# Mutating a helical minibinder against an OmpA-like domain

The target was a bacterial OmpA-like domain-containing protein, possibly just one domain of it.

Target sequence: MIHFDFDRAILRPGDVQVLDEKLPILRDNPQLRIRVAGNCDERGSDEYNLALGNRRAITAKQYLVAHGIDASRIEVVSYGKEKPIDPGHNEEAWAKDRNDQFENLSTNVVLR

Starting 76-residue minibinder: DPSEADELLGEMILEAILEMAKALERVIERKIRKAEETGMSPEELLEEIEESLRFFEAFVQEERDEYENARRKRRQ

Modelled complex:
């Protein structure tokens, strides 16, 4: 899971490292398909947050594709503010809710 | 190769637009359901749907601008 600052879809250095750690797994398991789900904290309209979550997911996909992963292996979705990790109304909760989640779509993959 | 980079960016942008269109469908469905539950007037519901569509149009314009800007930079 990677996280974002308020109203941003920019990869932070620590989250770039998380993506870098996924690259050898994806390369060594060419049948592996994943979903990147972009999410936002509660502030703003549904539409705005859907667009922001979309941008967050695409940013992560763009990074992985730029580093050699076939785009067809990476599905994206935005849930906007529909699926908060923490429903609280404070910065601690909101920081957790600003994320991309990575889901394994393959059922027969042995990770290396 | 700049032409391969342009094609990949274009494909990513079209994917972003498609996913936003699917998400917009979910938003509109929720607005219709809420209108039924709360007795919202058809006029109020149409205004909310129109606002969602204006937001989507702006989103598409931003994606188009990003594509054209990136392409222009590579060709200079």
């Amino acid at each position: 899971m990677i996280h974002f600052d308020f109203d941003r879809a920019i990869l932070r250095p620590g989250d770039v490292q998380v993506l870098d750690e996924k690259l050898p797994i994806l390369r060594d398991n060419p049948q592996l398909r994943i979903r990147v789900a972009g999410n936002c904290d509660e502030r703003g309209s549904d539409e705005y947050n859907l667009a922001l979550g979309n941008r967050r997911a695409i940013t992560a996909k763009q990074y992985l594709v730029a580093h050699g992963i076939d785009a067809s292996r990476i599905e994206v979705v935005s849930y906007g503010k529909e699926k908060p990790i923490d429903p609280g109304h404070n910065e601690e909760a909101w920081a957790k809710d600003r994320n991309d989640q990575f889901e394994n779509l393959s059922t027969n993959v042995v990770l290396r | 190769d700049p032409s391969e980079a342009d094609e990949l960016l274009g494909e990513m942008i079209l994917e972003a637009i498609l996913e936003m269109a699917k998400a917009l469908e979910r938003v509109i469905e929720r607005k219709i359901r809420k209108a039924e539950e709360t007795g919202m007037s058809p006029e109020e519901l149409l205004e909310e749907i129109e606002e969602s569509l204006r937001f989507f149009e702006a989103f598409v314009q931003e994606e188009r601008d990003e594509y054209e800007n990136a392409r222009r930079k590579r060709r200079q």

The site comprised a target helix running from D46 to V65, the neighbouring strand from I74 to S78, and loop residues Y79 and E82. The binder's first helix lay along this surface, while its second met the target helix around E47 and A51. No experimental measurements stand behind these structures or binding outcomes; all are predictions.

## 1. Positions 20 and 31

M to H at position 20, with K to V at position 31, was predicted to impair binding. Binder M20 had rested against target L50 and A51, and K31 had paired with target E47. The variant could not be placed reliably, leaving the cause unresolved, and was dropped.

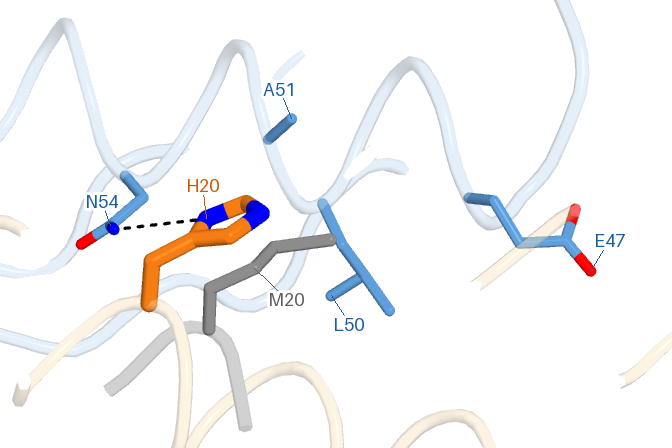
M to H at position 20 near target L50 and A51, with the old side chain gray, the new orange and target residues blue. Dashes in these pictures mark polar contacts in a single prediction; some don't hold up in repeat predictions, and the text doesn't count them.

## 2. Positions 23 and 26

Combining A to V at position 23 with R to S at position 26 impaired predicted binding. Binder A23 had touched target L50, while R26 had bonded to the target's S78 backbone and E82. No dependable pose emerged; crowding or the loss of arginine's reach could have been responsible.

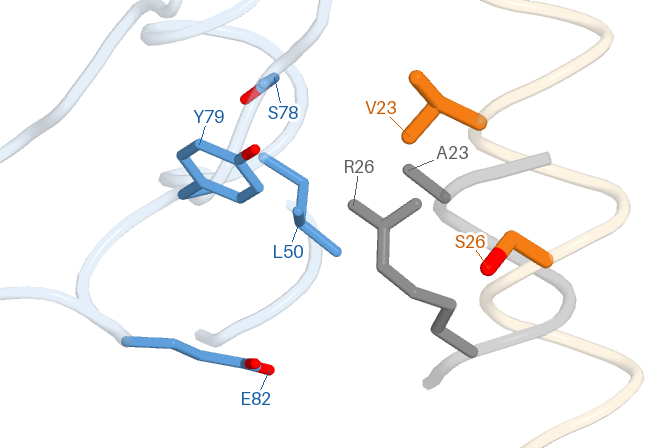
A to V at position 23 and R to S at position 26, near target L50, S78 and E82.

## 3. Position 19

E to V at position 19 was predicted to improve binding. The glutamate had touched only target V76, whereas valine nestled against N54, V76 and V77. A compact nonpolar group probably suited this junction of helix and strand better than a charge. The variant became the parent sequence.

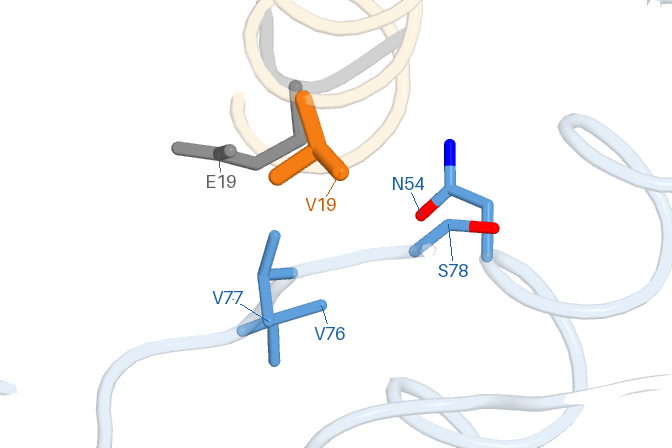
E to V at position 19, among target N54, V76 and V77.

## 4. Positions 13 and 16

I to K at position 13 and A to S at position 16 together improved predicted binding, and both were kept. Serine preserved a backbone hydrogen bond to target N54 and added a side-chain bond to it. Position 13 made no lasting contact either way, so serine offered the likelier, though unproven, explanation.

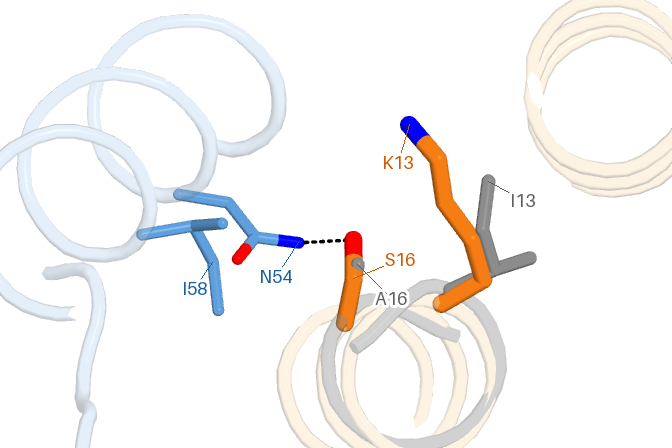
A to S at position 16 and I to K at position 13, with target N54 and I58.

## 5. Positions 19 and 30

V to M at position 19, with R to S at position 30, was predicted to impair binding severely. The complex could not be modelled confidently. Methionine may have overfilled valine's niche, and serine could not replace binder R30's salt bridges to target D46 and E82.

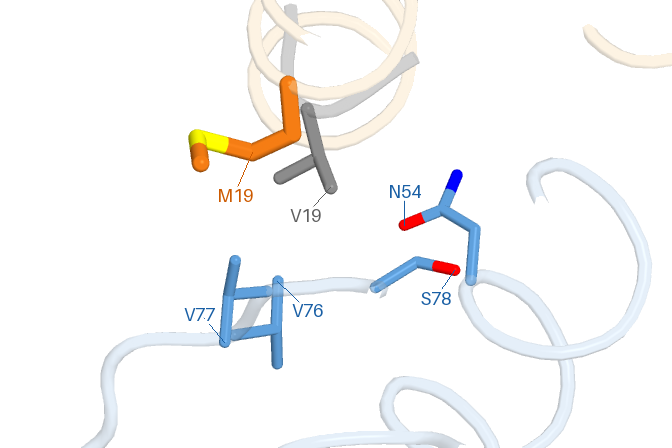
V to M at position 19, beside target N54, V76 and V77.

## 6. Positions 15 and 30

Changing E to K at position 15 and R to D at position 30 greatly impaired predicted binding. No trustworthy pose resulted. In the parent sequence's arrangement, both reversals would have turned salt bridges into likely repulsion, with lysine facing target K61 and aspartate facing target D46 and E82.

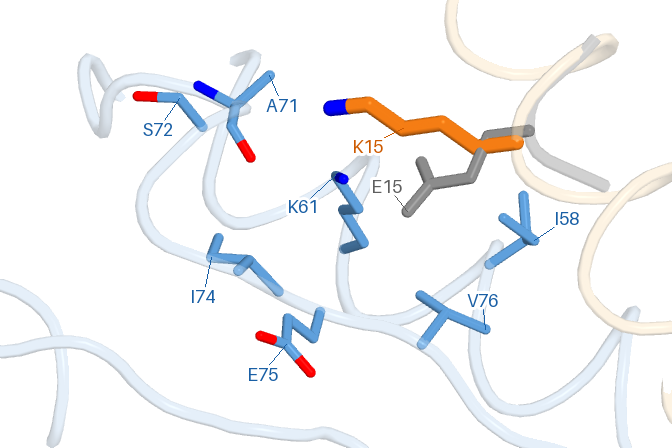
E to K at position 15, overlaid on the earlier pose near target I58, K61 and V76.

## 7. Position 15

On its own, E to D at position 15 was predicted to impair binding. The salt bridge to target K61 survived, so the contacts did not explain the result. Perhaps the shorter side chain made that pairing with poorer geometry.

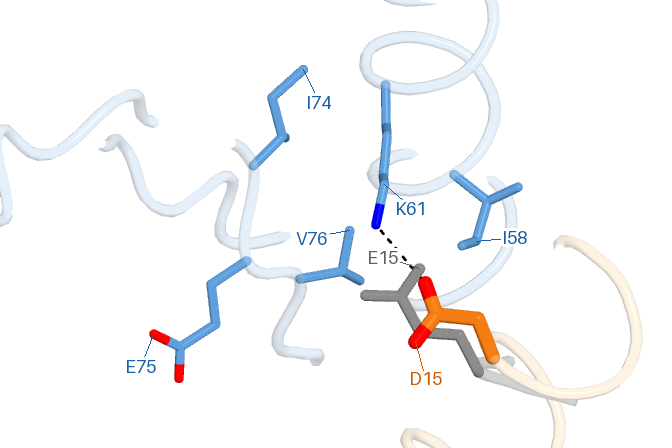
E to D at position 15, near target I58, K61 and V76.

## 8. Positions 23 and 55

A to R at position 23, with F to A at position 55, was predicted to impair binding sharply. The binder's placement became uncertain. Arginine may have been too bulky beside target L50, while alanine removed the ring that had covered target E47, Y48 and A51.

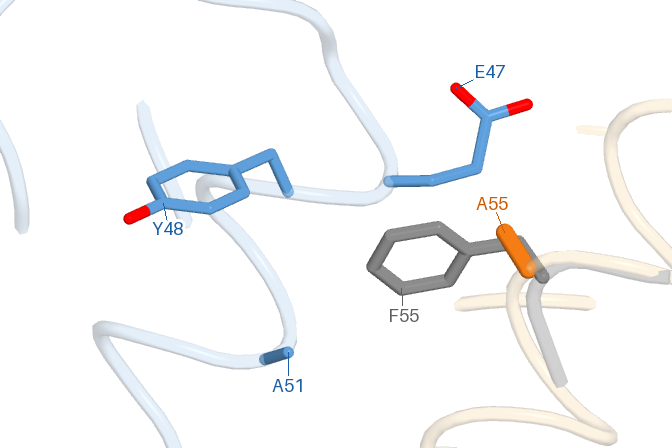
F to A at position 55, overlaid on the earlier pose beside target E47, Y48 and A51.

## 9. Position 27

With V to L at position 27, binding was predicted to improve. Valine had reached only target E47 in the parent sequence, but leucine also met D46 and L50. Its extra length apparently filled space at the start of the target helix. Although binder R30 stopped packing against target E82, the mutation was carried forward.

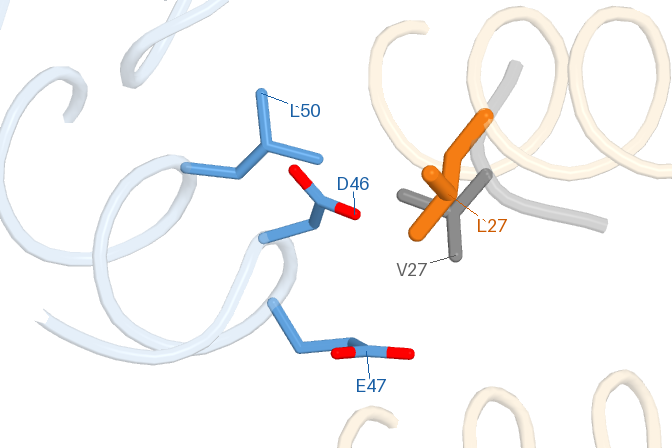
V to L at position 27, against target D46, E47 and L50.

## 10. Positions 8 and 62

L to F at position 8 and E to Q at position 62 left predicted binding about the same. Unlike leucine, the phenylalanine reached target Q62 and V65, while binder position 62 stayed out of steady contact. The added peripheral packing brought no evident net benefit, and neither mutation was kept.

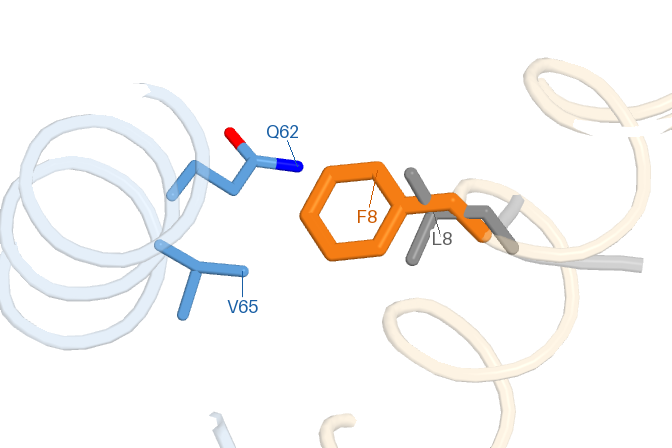
L to F at position 8, near target Q62 and V65.

## 11. Positions 15 and 55

After E to F at position 15 and F to E at position 55, predicted binding was essentially unchanged. Binder F15 gave up the salt bridge but lay against target I58, K61 and V76; binder E55 retained target E47 and lost Y48 and A51. A gain may have offset a loss. The parent sequence stood.

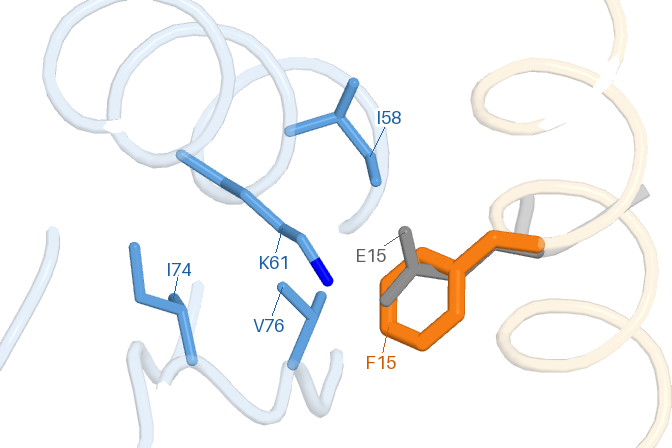
E to F at position 15, beside target I58, K61 and V76.

## 12. Positions 15 and 52

E to M at position 15, with S to R at position 52, was predicted to impair binding greatly. Methionine lost the salt bridge and touched the same residues phenylalanine had. Arginine replaced serine's hydrogen bond and packing at target E47 with a salt bridge, while binder L27 and F55 lost target E47 and A51, respectively. Its bulk may have disturbed that region, though neither mutation was tested alone.

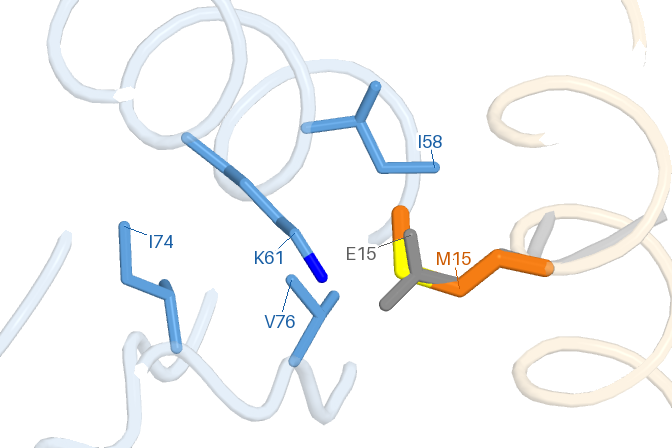
E to M at position 15, beside target I58, K61 and V76.

## 13. Positions 26 and 59

Pairing R to S at position 26 with F to Y at position 59 impaired predicted binding. Tyrosine kept the contact with target A51, added R55 and hydrogen-bonded to N54. Serine, however, surrendered arginine's hold on target S78, Y79 and E82, which probably outweighed those additions.

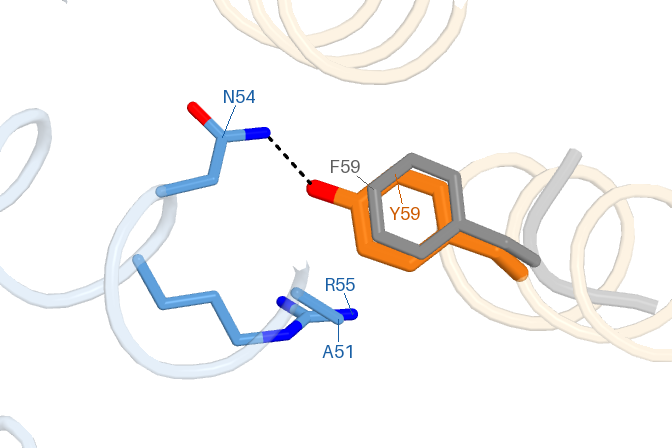
F to Y at position 59, near target A51, N54 and R55.

## 14. Position 26

R to W at position 26 was predicted to impair binding severely. Tryptophan leaned on target E82, but the salt bridge, the hydrogen bond to the S78 backbone and the Y79 contact all disappeared. This single mutation suggested that bulk could not substitute for arginine's charge and flexible reach.

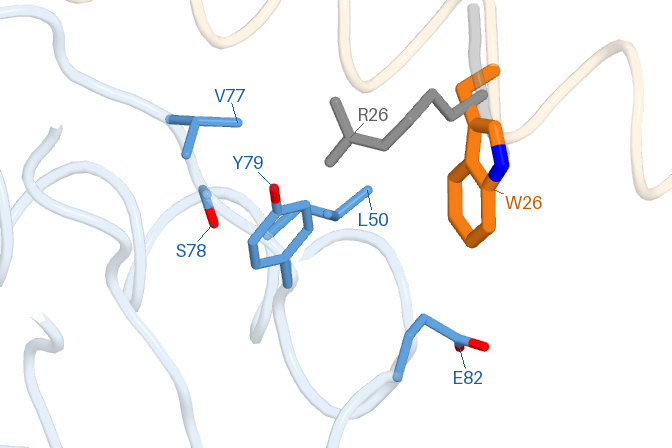
R to W at position 26, near target S78, Y79 and E82.

## 15. Positions 9 and 20

L to D at position 9, with M to Q at position 20, was predicted to improve binding, and both entered the parent sequence. Glutamine lost methionine's contact with target L50 but kept A51 and hydrogen-bonded to N54, a plausible pairing of amides. Position 9 had no stable contact before or after, though an indirect contribution remained possible.

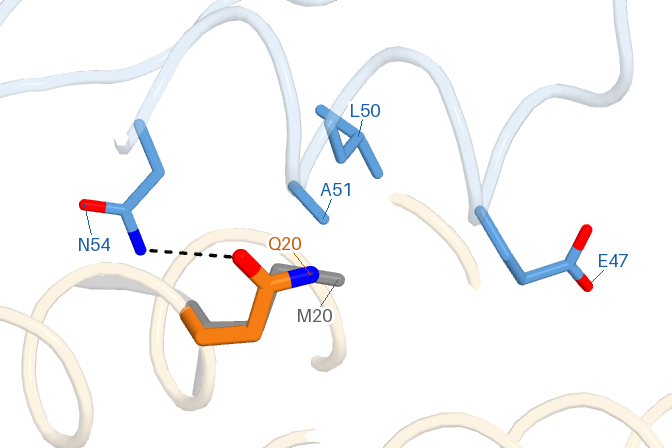
M to Q at position 20, among target L50, A51 and N54.

## 16. Position 19

The mutation of V to S at position 19 greatly impaired predicted binding. Serine hydrogen-bonded to target N54 but abandoned the packing against N54, V76 and V77. Binder Q20 also lost its bond to target N54, and binder R26 its salt bridge to target E82. Valine's nonpolar fit seemed to support the neighbouring polar contacts.

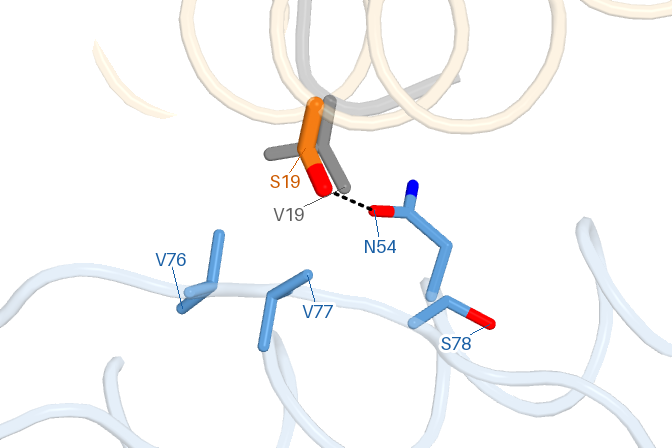
V to S at position 19, beside target N54, V76 and V77.

## 17. Positions 12 and 26

M to Y at position 12 and R to L at position 26 were together predicted to impair binding. Tyrosine held target K61 and Q62 but lost V65, and leucine kept none of arginine's contacts with the strand and loop. Binder S16 also slipped off target I58. Either mutation could have contributed.

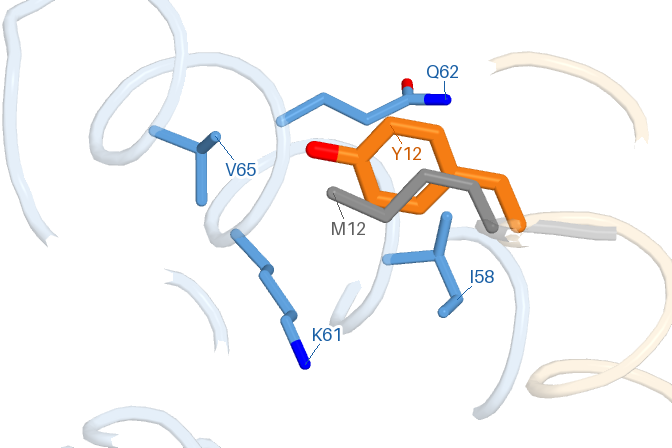
M to Y at position 12, near target K61, Q62 and V65.

## 18. Positions 16 and 26

With S to G at position 16 and R to D at position 26, predicted binding was impaired. Glycine retained the backbone bond to target N54 but lost I58, and may have loosened the binder helix. Aspartate made no persistent contact, as might be expected of a short acid facing target E82.

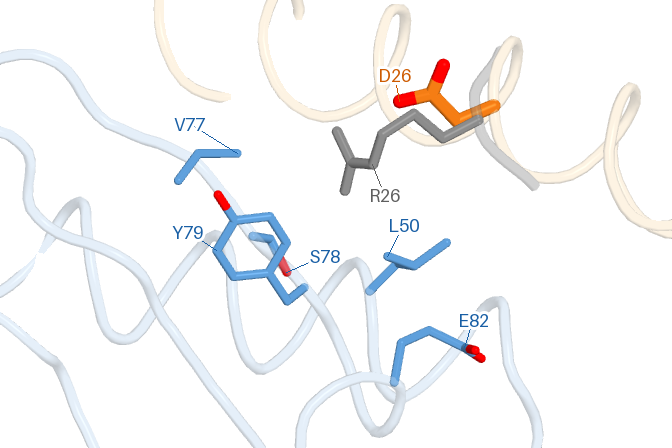
R to D at position 26, near target S78, Y79 and E82.

## 19. Positions 16 and 52

S to H at position 16, with S to K at position 52, was predicted to impair binding drastically, and no reliable pose was found. Binder S16 had sat against target N54 and I58, and binder S52 against target E47. Larger side chains may not have fitted at one or both places.

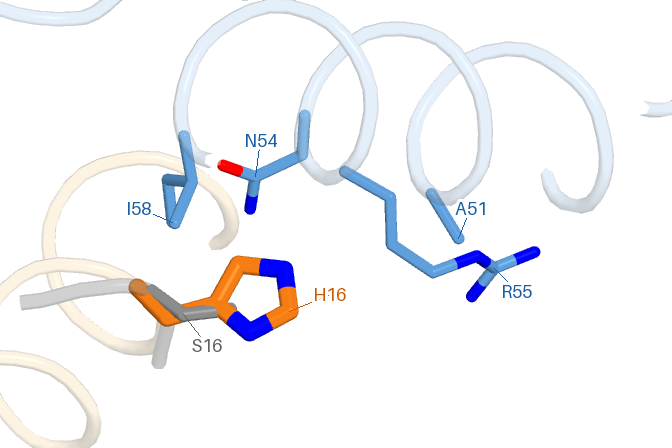
S to H at position 16, near target N54 and I58.

## The resulting design

Variant 15 was the best overall, with predicted binding far better than at the start. It carried L to D at position 9, I to K at position 13, A to S at position 16, E to V at position 19, M to Q at position 20 and V to L at position 27.

Final sequence: DPSEADELDGEMKLESILVQAKALERLIERKIRKAEETGMSPEELLEEIEESLRFFEAFVQEERDEYENARRKRRQ

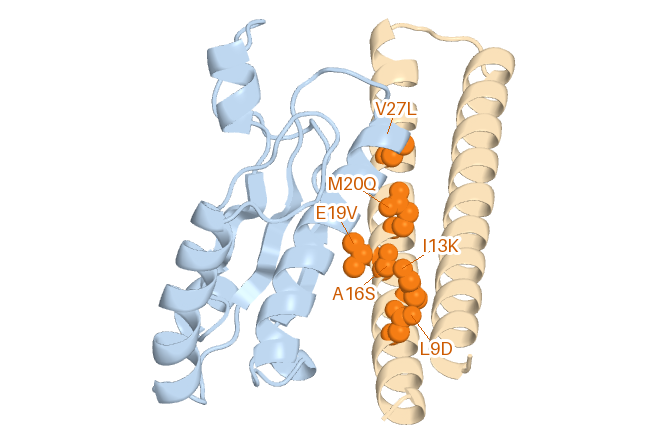
The final complex, with the target pale blue, the binder pale orange and the mutated side chains as orange spheres.

## What this target wanted

The predictions most clearly favored fitted nonpolar side chains at binder positions 19 and 27: valine against target N54, V76 and V77, and leucine against target D46, E47 and L50. They also favored a small serine at 16 and glutamine at 20, both bonding to target N54, although each arrived alongside another mutation.

Complementary charges flanked this centre. Binder R26 and R30 paired with target E82, and every variant replacing either fared worse. At binder position 15, glutamate suited target K61 better than aspartate, though phenylalanine was tolerated in one combination. Binder M12 covered the far end of the target helix, while the small S52 and aromatic F55 and F59 covered target E47, Y48 and A51.

The predictions disfavored serine or glutamate at binder position 19 and tryptophan at 26. With less certainty, because those mutations came in pairs, they also argued against charge reversals at 15, 26 and 30, and against larger side chains at 16, 23 and 52.